Scientist: What is the target?

Colleague: It is peptidyl-tRNA hydrolase from a Euryarchaeota archaeon, possibly just one domain of it. The site is mostly helical, with a strand and a loop alongside. Every structure and every verdict on binding here comes from computation, with nothing measured.

Scientist: The target sequence is: MERKLVIAVRGDLKLSHGKMAAQVAHAAVSCALRLQKRDRREFRDWFDEGQRKVTVRVPDEAALHALQADARIAGLTTALVRDAGRTELTAGTVTCLGLGPAGEAELDLLTGKLSLL

The starting design, a minibinder of 81 residues, is: GVEAKASELGGMTKLELEILMARALKKLKLKPKKVTMSAKKKGDGIEFTQTFEFDDEKEREKFQEFVEKLAEELAEEAEDQ

Predicted starting complex, target first:
Amino acid sequence: MERKLVIAVRGDLKLSHGKMAAQVAHAAVSCALRLQKRDRREFRDWFDEGQRKVTVRVPDEAALHALQADARIAGLTTALVRDAGRTELTAGTVTCLGLGPAGEAELDLLTGKLSLL
Amino acid sequence: GVEAKASELGGMTKLELEILMARALKKLKLKPKKVTMSAKKKGDGIEFTQTFEFDDEKEREKFQEFVEKLAEELAEEAEDQ
Repeated sequence: MERKLVIAVRGDLKLSHGKMAAQVAHAAVSCALRLQKRDRREFRDWFDEGQRKVTVRVPDEAALHALQADARIAGLTTALVRDAGRTELTAGTVTCLGLGPAGEAELDLLTGKLSLL
Repeated sequence: GVEAKASELGGMTKLELEILMARALKKLKLKPKKVTMSAKKKGDGIEFTQTFEFDDEKEREKFQEFVEKLAEELAEEAEDQ
């Protein structure tokens, strides 16, 4: 298995487990759909390999933007998730970032040193 | 110079724009001579624009190409939402 999808989650938010799970799911669906449109072969490989997903933690919103910038420069699919105002957070709050699906080695260059969630 | 307008890059915030441009310059190993940020009223909001001046035309062209490619990629992402 050579591919994964990484979701980076802010460690500075107070959000229930269920709400955070929904945010992470949103990122995963968005990334998968975007990759499917951009590169169907890469999407099929990730999907058929078992759709591996890994969640990691970053300290704050600025870290998410920095990670997204690096991913875009590297040519990776990304999806930034903003809360729609249906949580205890202010509407529009950035909650998490999806990266990929893409090769594990490629993603590890960006996220390999981040703590698992 | 090269201009990066928040509105042309998916409507990103001032913070997102600054972080992205700084990291792109570092990754591409480009050193602009001058970087300025301007804010102008546009409708009900504020348009943030970073302008990058280079002494080396090859560096200017490389950064211009990056910004244009980024704008295209972000336009494609908007179609998915």

How do they meet?

Colleague: Mainly through two binder helices. On the first, E16 lies against target H65 and forms a salt bridge with target R82. Binder I19 covers target H65 and A66, and binder L20 covers A69. Binder R23 rests on target A66, A69 and D70, hydrogen bonding to the A66 backbone and pairing with the charge of D70. Binder A24 and K27 meet target I73.

On the second helix, F66 also meets target I73, while L70 and L74 lie along target R72, which forms a salt bridge with binder E77. Binder D80 reaches target R34 and K37. Each trial makes its replacements in the parent sequence, the best design up to that point.

Scientist: What does L to F at position 74 do?

Colleague: It is predicted to diminish binding. Binder L74 lies against target R72, but with phenylalanine the model cannot place the binder reliably. A rigid ring may fit poorly there, though that is an inference.

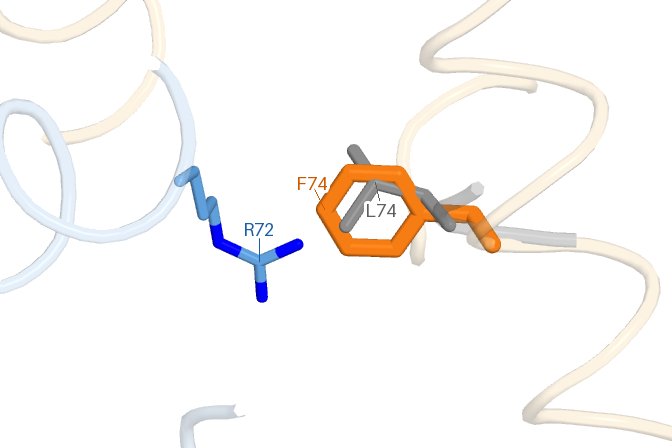
L to F at binder position 74 beside target R72, with the old side chain gray, the new one orange and target residues blue. Dashes in these pictures mark polar contacts in a single prediction; the discussion ignores those that don't recur across predictions.

Scientist: And F to L at position 66?

Colleague: Computed binding goes up sharply, and this becomes the parent sequence. Binder F66 sits against target I73, whereas leucine only grazes it, and binder L70 now reaches I73 too. Binder R23 gives up its hydrogen bond to target A66 and some contact with D70, keeping the salt bridge. Perhaps the smaller side chain lets the helices settle better around I73.

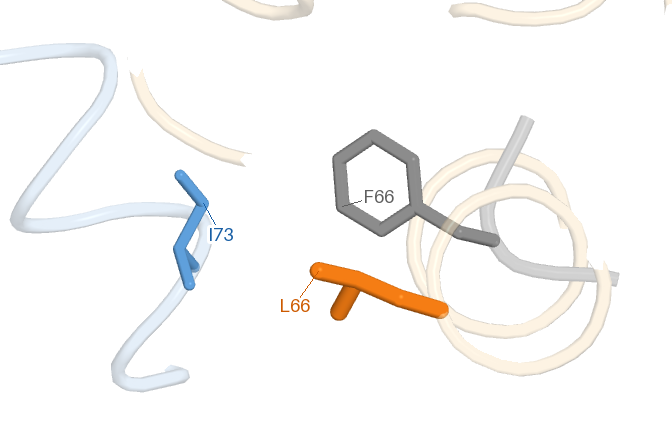
F to L at binder position 66, with target I73.

Scientist: What about L to M at position 15?

Colleague: Predicted binding is essentially unchanged. On the first helix, leucine skims target H65, while the longer methionine reaches target E61. That contact brings no evident benefit, so leucine stays.

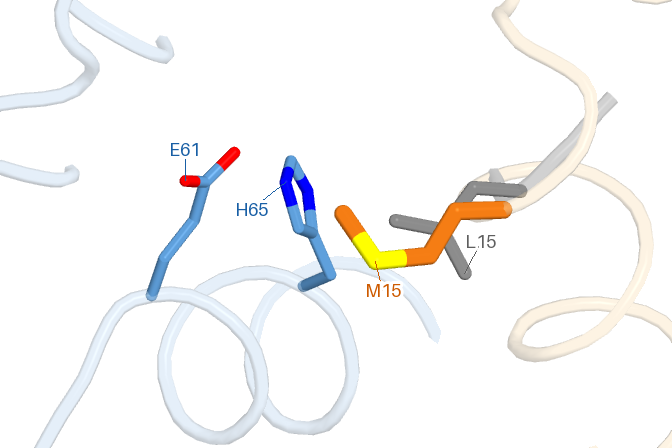
L to M at binder position 15, with target E61 and H65.

Scientist: And L to F at position 15?

Colleague: It is expected neither to help nor to hurt. The ring makes fuller contact with target H65 than leucine does, so an added contact need not improve a design. The parent sequence stands.

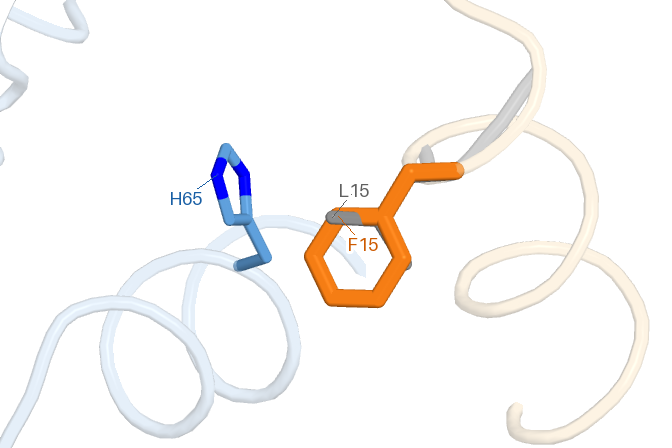
L to F at binder position 15, with target H65.

Scientist: What happens with E to D at position 16 together with L to F at position 74?

Colleague: The pair is predicted to bind much worse. In the parent sequence, binder E16 lies against target H65 and binder L74 against target R72; the variant has no dependable placement. Aspartate keeps the charge but shortens the reach, which could matter, although its effect cannot be separated from the phenylalanine's.

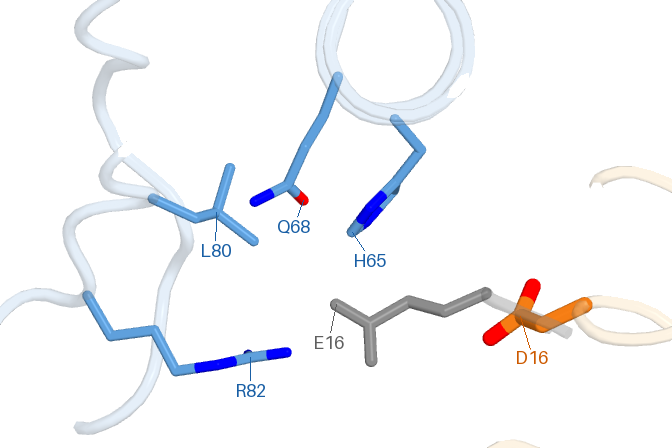
E to D at binder position 16, with target H65, Q68, L80 and R82.

Scientist: How does L to K at position 74 fare?

Colleague: Computed binding goes down steeply, and the binder's position becomes uncertain. Leucine offers target R72 a nonpolar surface, whereas lysine would bring a positive charge near another, plausibly repelling it.

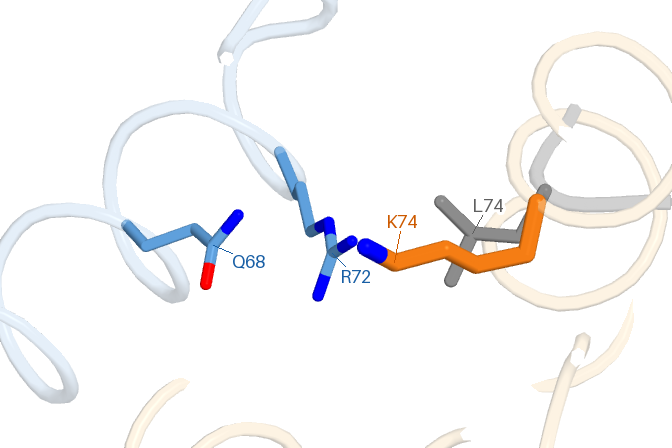
L to K at binder position 74, overlaid on the parent sequence's pose, with target Q68 and R72.

Scientist: Suppose we combine M to F at position 12 with L to E at position 66?

Colleague: That is expected to hurt badly. Binder M12, in a loop, brushes target R72, and binder L66 brushes target I73; afterward no trustworthy arrangement emerges. A carboxylate beside nonpolar I73 could be costly, but the new ring at 12 may also be responsible.

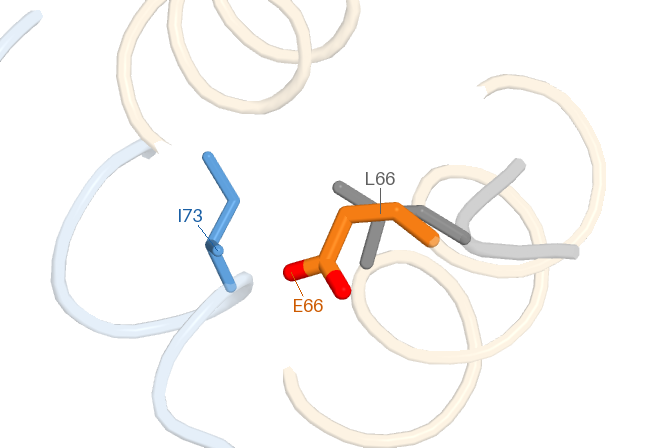
L to E at binder position 66, overlaid on the parent sequence's pose, with target I73.

Scientist: What of R to W at position 23?

Colleague: It is predicted to diminish binding greatly. Binder R23 lies over target A69 and forms a salt bridge with target D70. Tryptophan is bulky and cannot supply that positive charge, which may explain why the model finds no convincing fit.

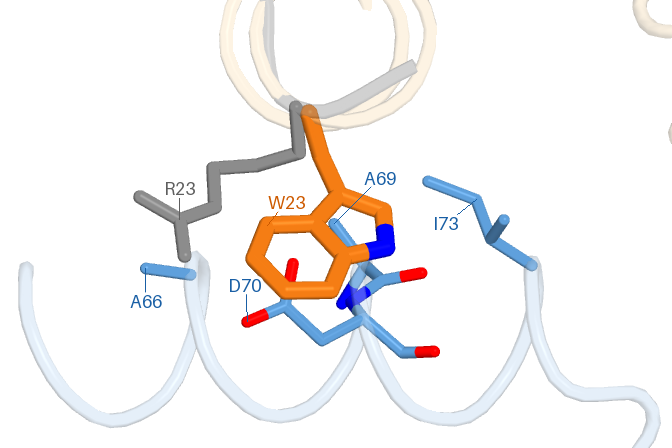
R to W at binder position 23, overlaid on the parent sequence's pose, with target A66, A69, D70 and I73.

Scientist: And L to F at position 74 with Q to K at position 81?

Colleague: This variant is predicted to bind worse. Here F74 does rest against target R72, as leucine does, and binder E16 gains a hydrogen bond to target H65. At the binder's tail, Q81 grazes target R34, while lysine finds no lasting partner. These contacts do not clearly explain the decline, though it agrees with the earlier trials containing F74.

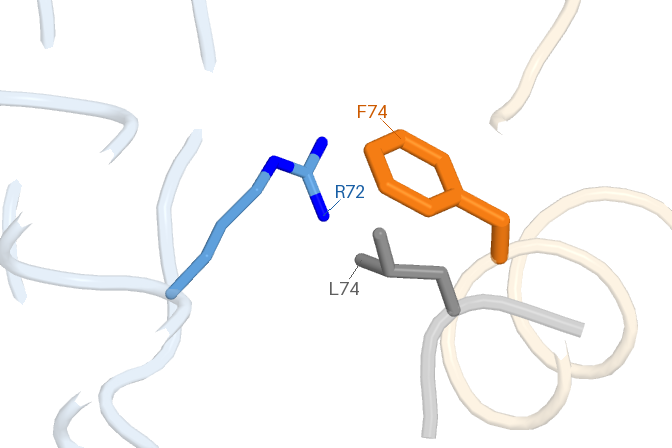
L to F at binder position 74, with target R72.

Scientist: What does L to D at position 74 give?

Colleague: Computed binding goes down a long way. Aspartate does form a salt bridge with target R72, but binder E77 loses its own, and binder L70 loses contact with target I73. The charge pair seemingly fails to make up for the disturbed nonpolar contacts.

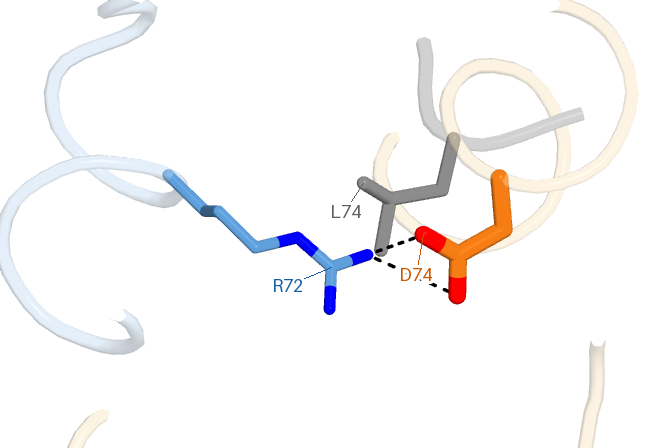
L to D at binder position 74, with target R72.

Scientist: How about L to I at position 20?

Colleague: It is expected to hurt a great deal. In the parent sequence, binder L20 covers target A69 and I73. Isoleucine keeps A69 but meets R72 in place of I73. It is similarly hydrophobic yet branches closer to the backbone, so shape probably matters here.

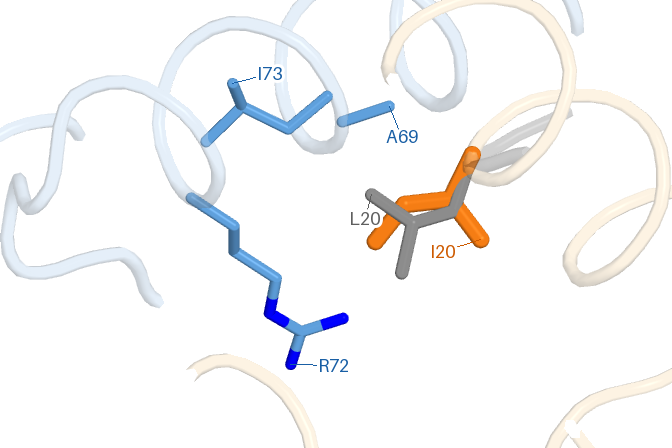
L to I at binder position 20, with target A69, R72 and I73.

Scientist: And E to N at position 73 of the binder?

Colleague: Computed binding holds about level. Glutamate only skirts target R72 and G75, and asparagine is just as marginal near target R38. The negative charge appears dispensable, but the replacement is not kept.

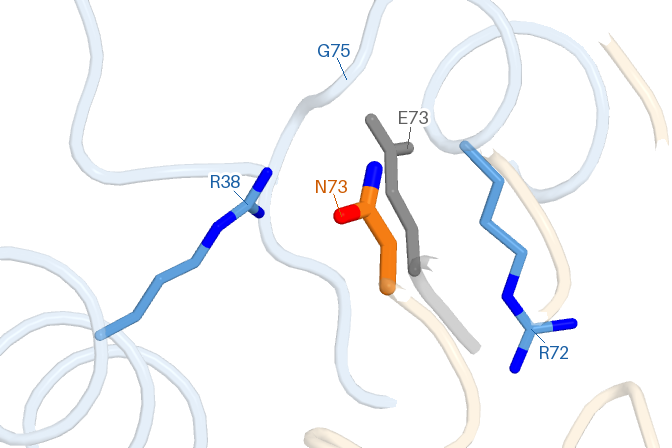
E to N at binder position 73, with target R38, R72 and G75.

Scientist: What about E to D at position 73 with L to A at position 74?

Colleague: Together they are predicted to boost binding, and both enter the parent sequence. Binder D73 drops glutamate's faint contacts, and A74 only brushes target R72. Binder E77 loses its salt bridge to R72, while the backbone of binder L9 gains a hydrogen bond to it. Smaller side chains may give that arginine room to reach the loop, but neither replacement can be credited alone.

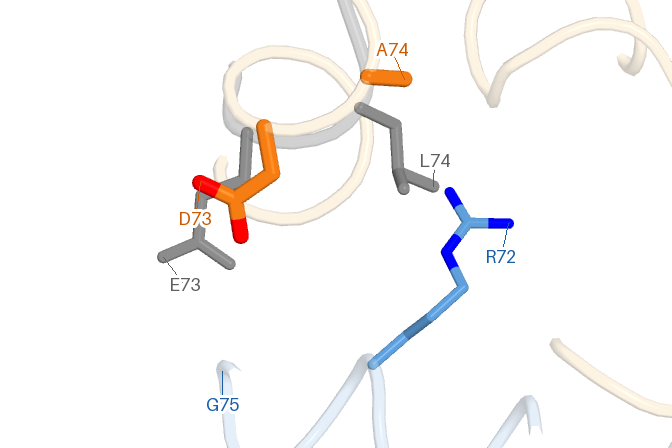
E to D at binder position 73 and L to A at position 74, with target R72 and G75.

Scientist: What follows from L to F at position 9?

Colleague: It is predicted to bind about as well, so L9 stays. The backbone hydrogen bond to target R72 disappears, as does binder L66's contact with target I73. Meanwhile binder M12 leans on R72, binder E77 regains its salt bridge, and binder L15 meets target H65. The gains and losses may cancel.

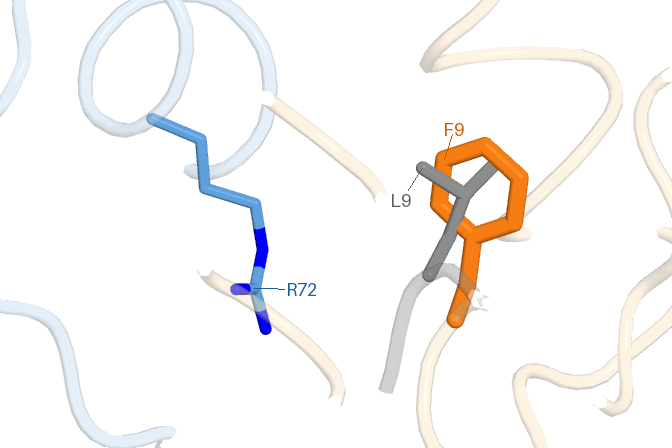
L to F at binder position 9, with target R72.

Scientist: And L to M at position 15 with K to V at position 42?

Colleague: No real change in binding is expected, and neither is kept. Binder L15 has no consistent target contact in this parent sequence, and methionine merely skims target E61 and H65. Position 42, on a binder strand, makes no stable contact with either side chain.

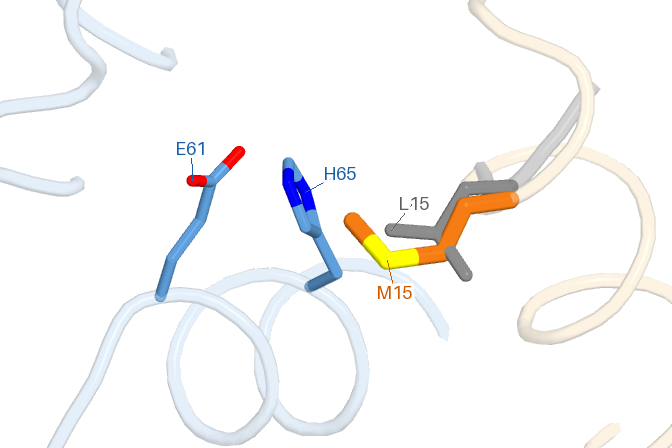
L to M at binder position 15, with target E61 and H65.

Scientist: What about E to Q at position 16 with R to D at position 23?

Colleague: The combination is predicted to diminish binding severely, leaving no reliable placement. Binder E16 and R23 form salt bridges with target R82 and D70, respectively. Glutamine removes the first charge, and aspartate would set a negative charge against D70. Either or both could account for the loss.

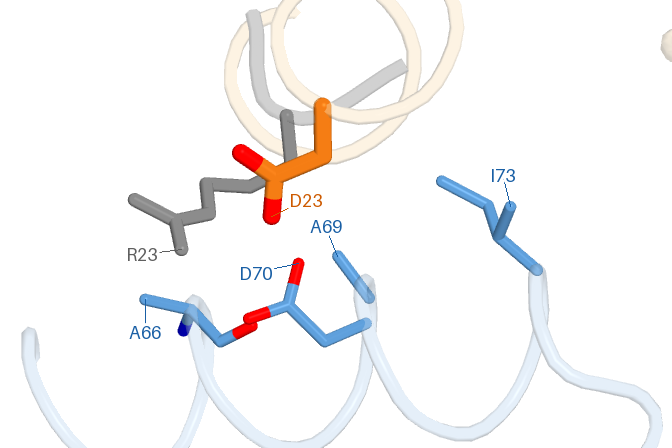
R to D at binder position 23, overlaid on the parent sequence's pose, with target A66, A69, D70 and I73.

Scientist: Which design comes out best overall?

Colleague: The one carrying F to L at position 66, E to D at position 73 and L to A at position 74. It is predicted to bind far better than the start, with a confidently modelled interface. Its sequence is: GVEAKASELGGMTKLELEILMARALKKLKLKPKKVTMSAKKKGDGIEFTQTFEFDDEKEREKFQELVEKLAEDAAEEAEDQ

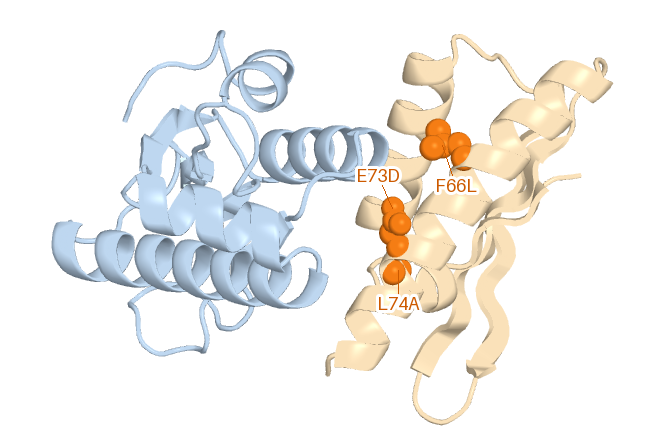
The whole final complex, with the target pale blue, the binder pale orange and side chains that differ from the start as orange spheres.

Scientist: So what does this target want from a binder?

Colleague: The predictions favor nonpolar cover over target A66, A69 and I73, supplied by binder I19, L20, L66 and L70, with K27 alongside. Leucine is preferred to isoleucine at 20 and to phenylalanine at 66. They also favor charged partners flanking that patch: binder E16 for target R82 and binder R23 for target D70, although E16 is only ever changed together with another residue. Binder D80 adds contact with target K37.

Near target R72, they favor a small alanine at binder position 74, paired with D73, in a design where the L9 backbone hydrogen bonds to that arginine. Binder positions 9, 15 and 42 tolerate the replacements tried. The choices to avoid, by these predictions, are a ring or a charge at 74, removing the arginine at 23, and possibly an acid at 66.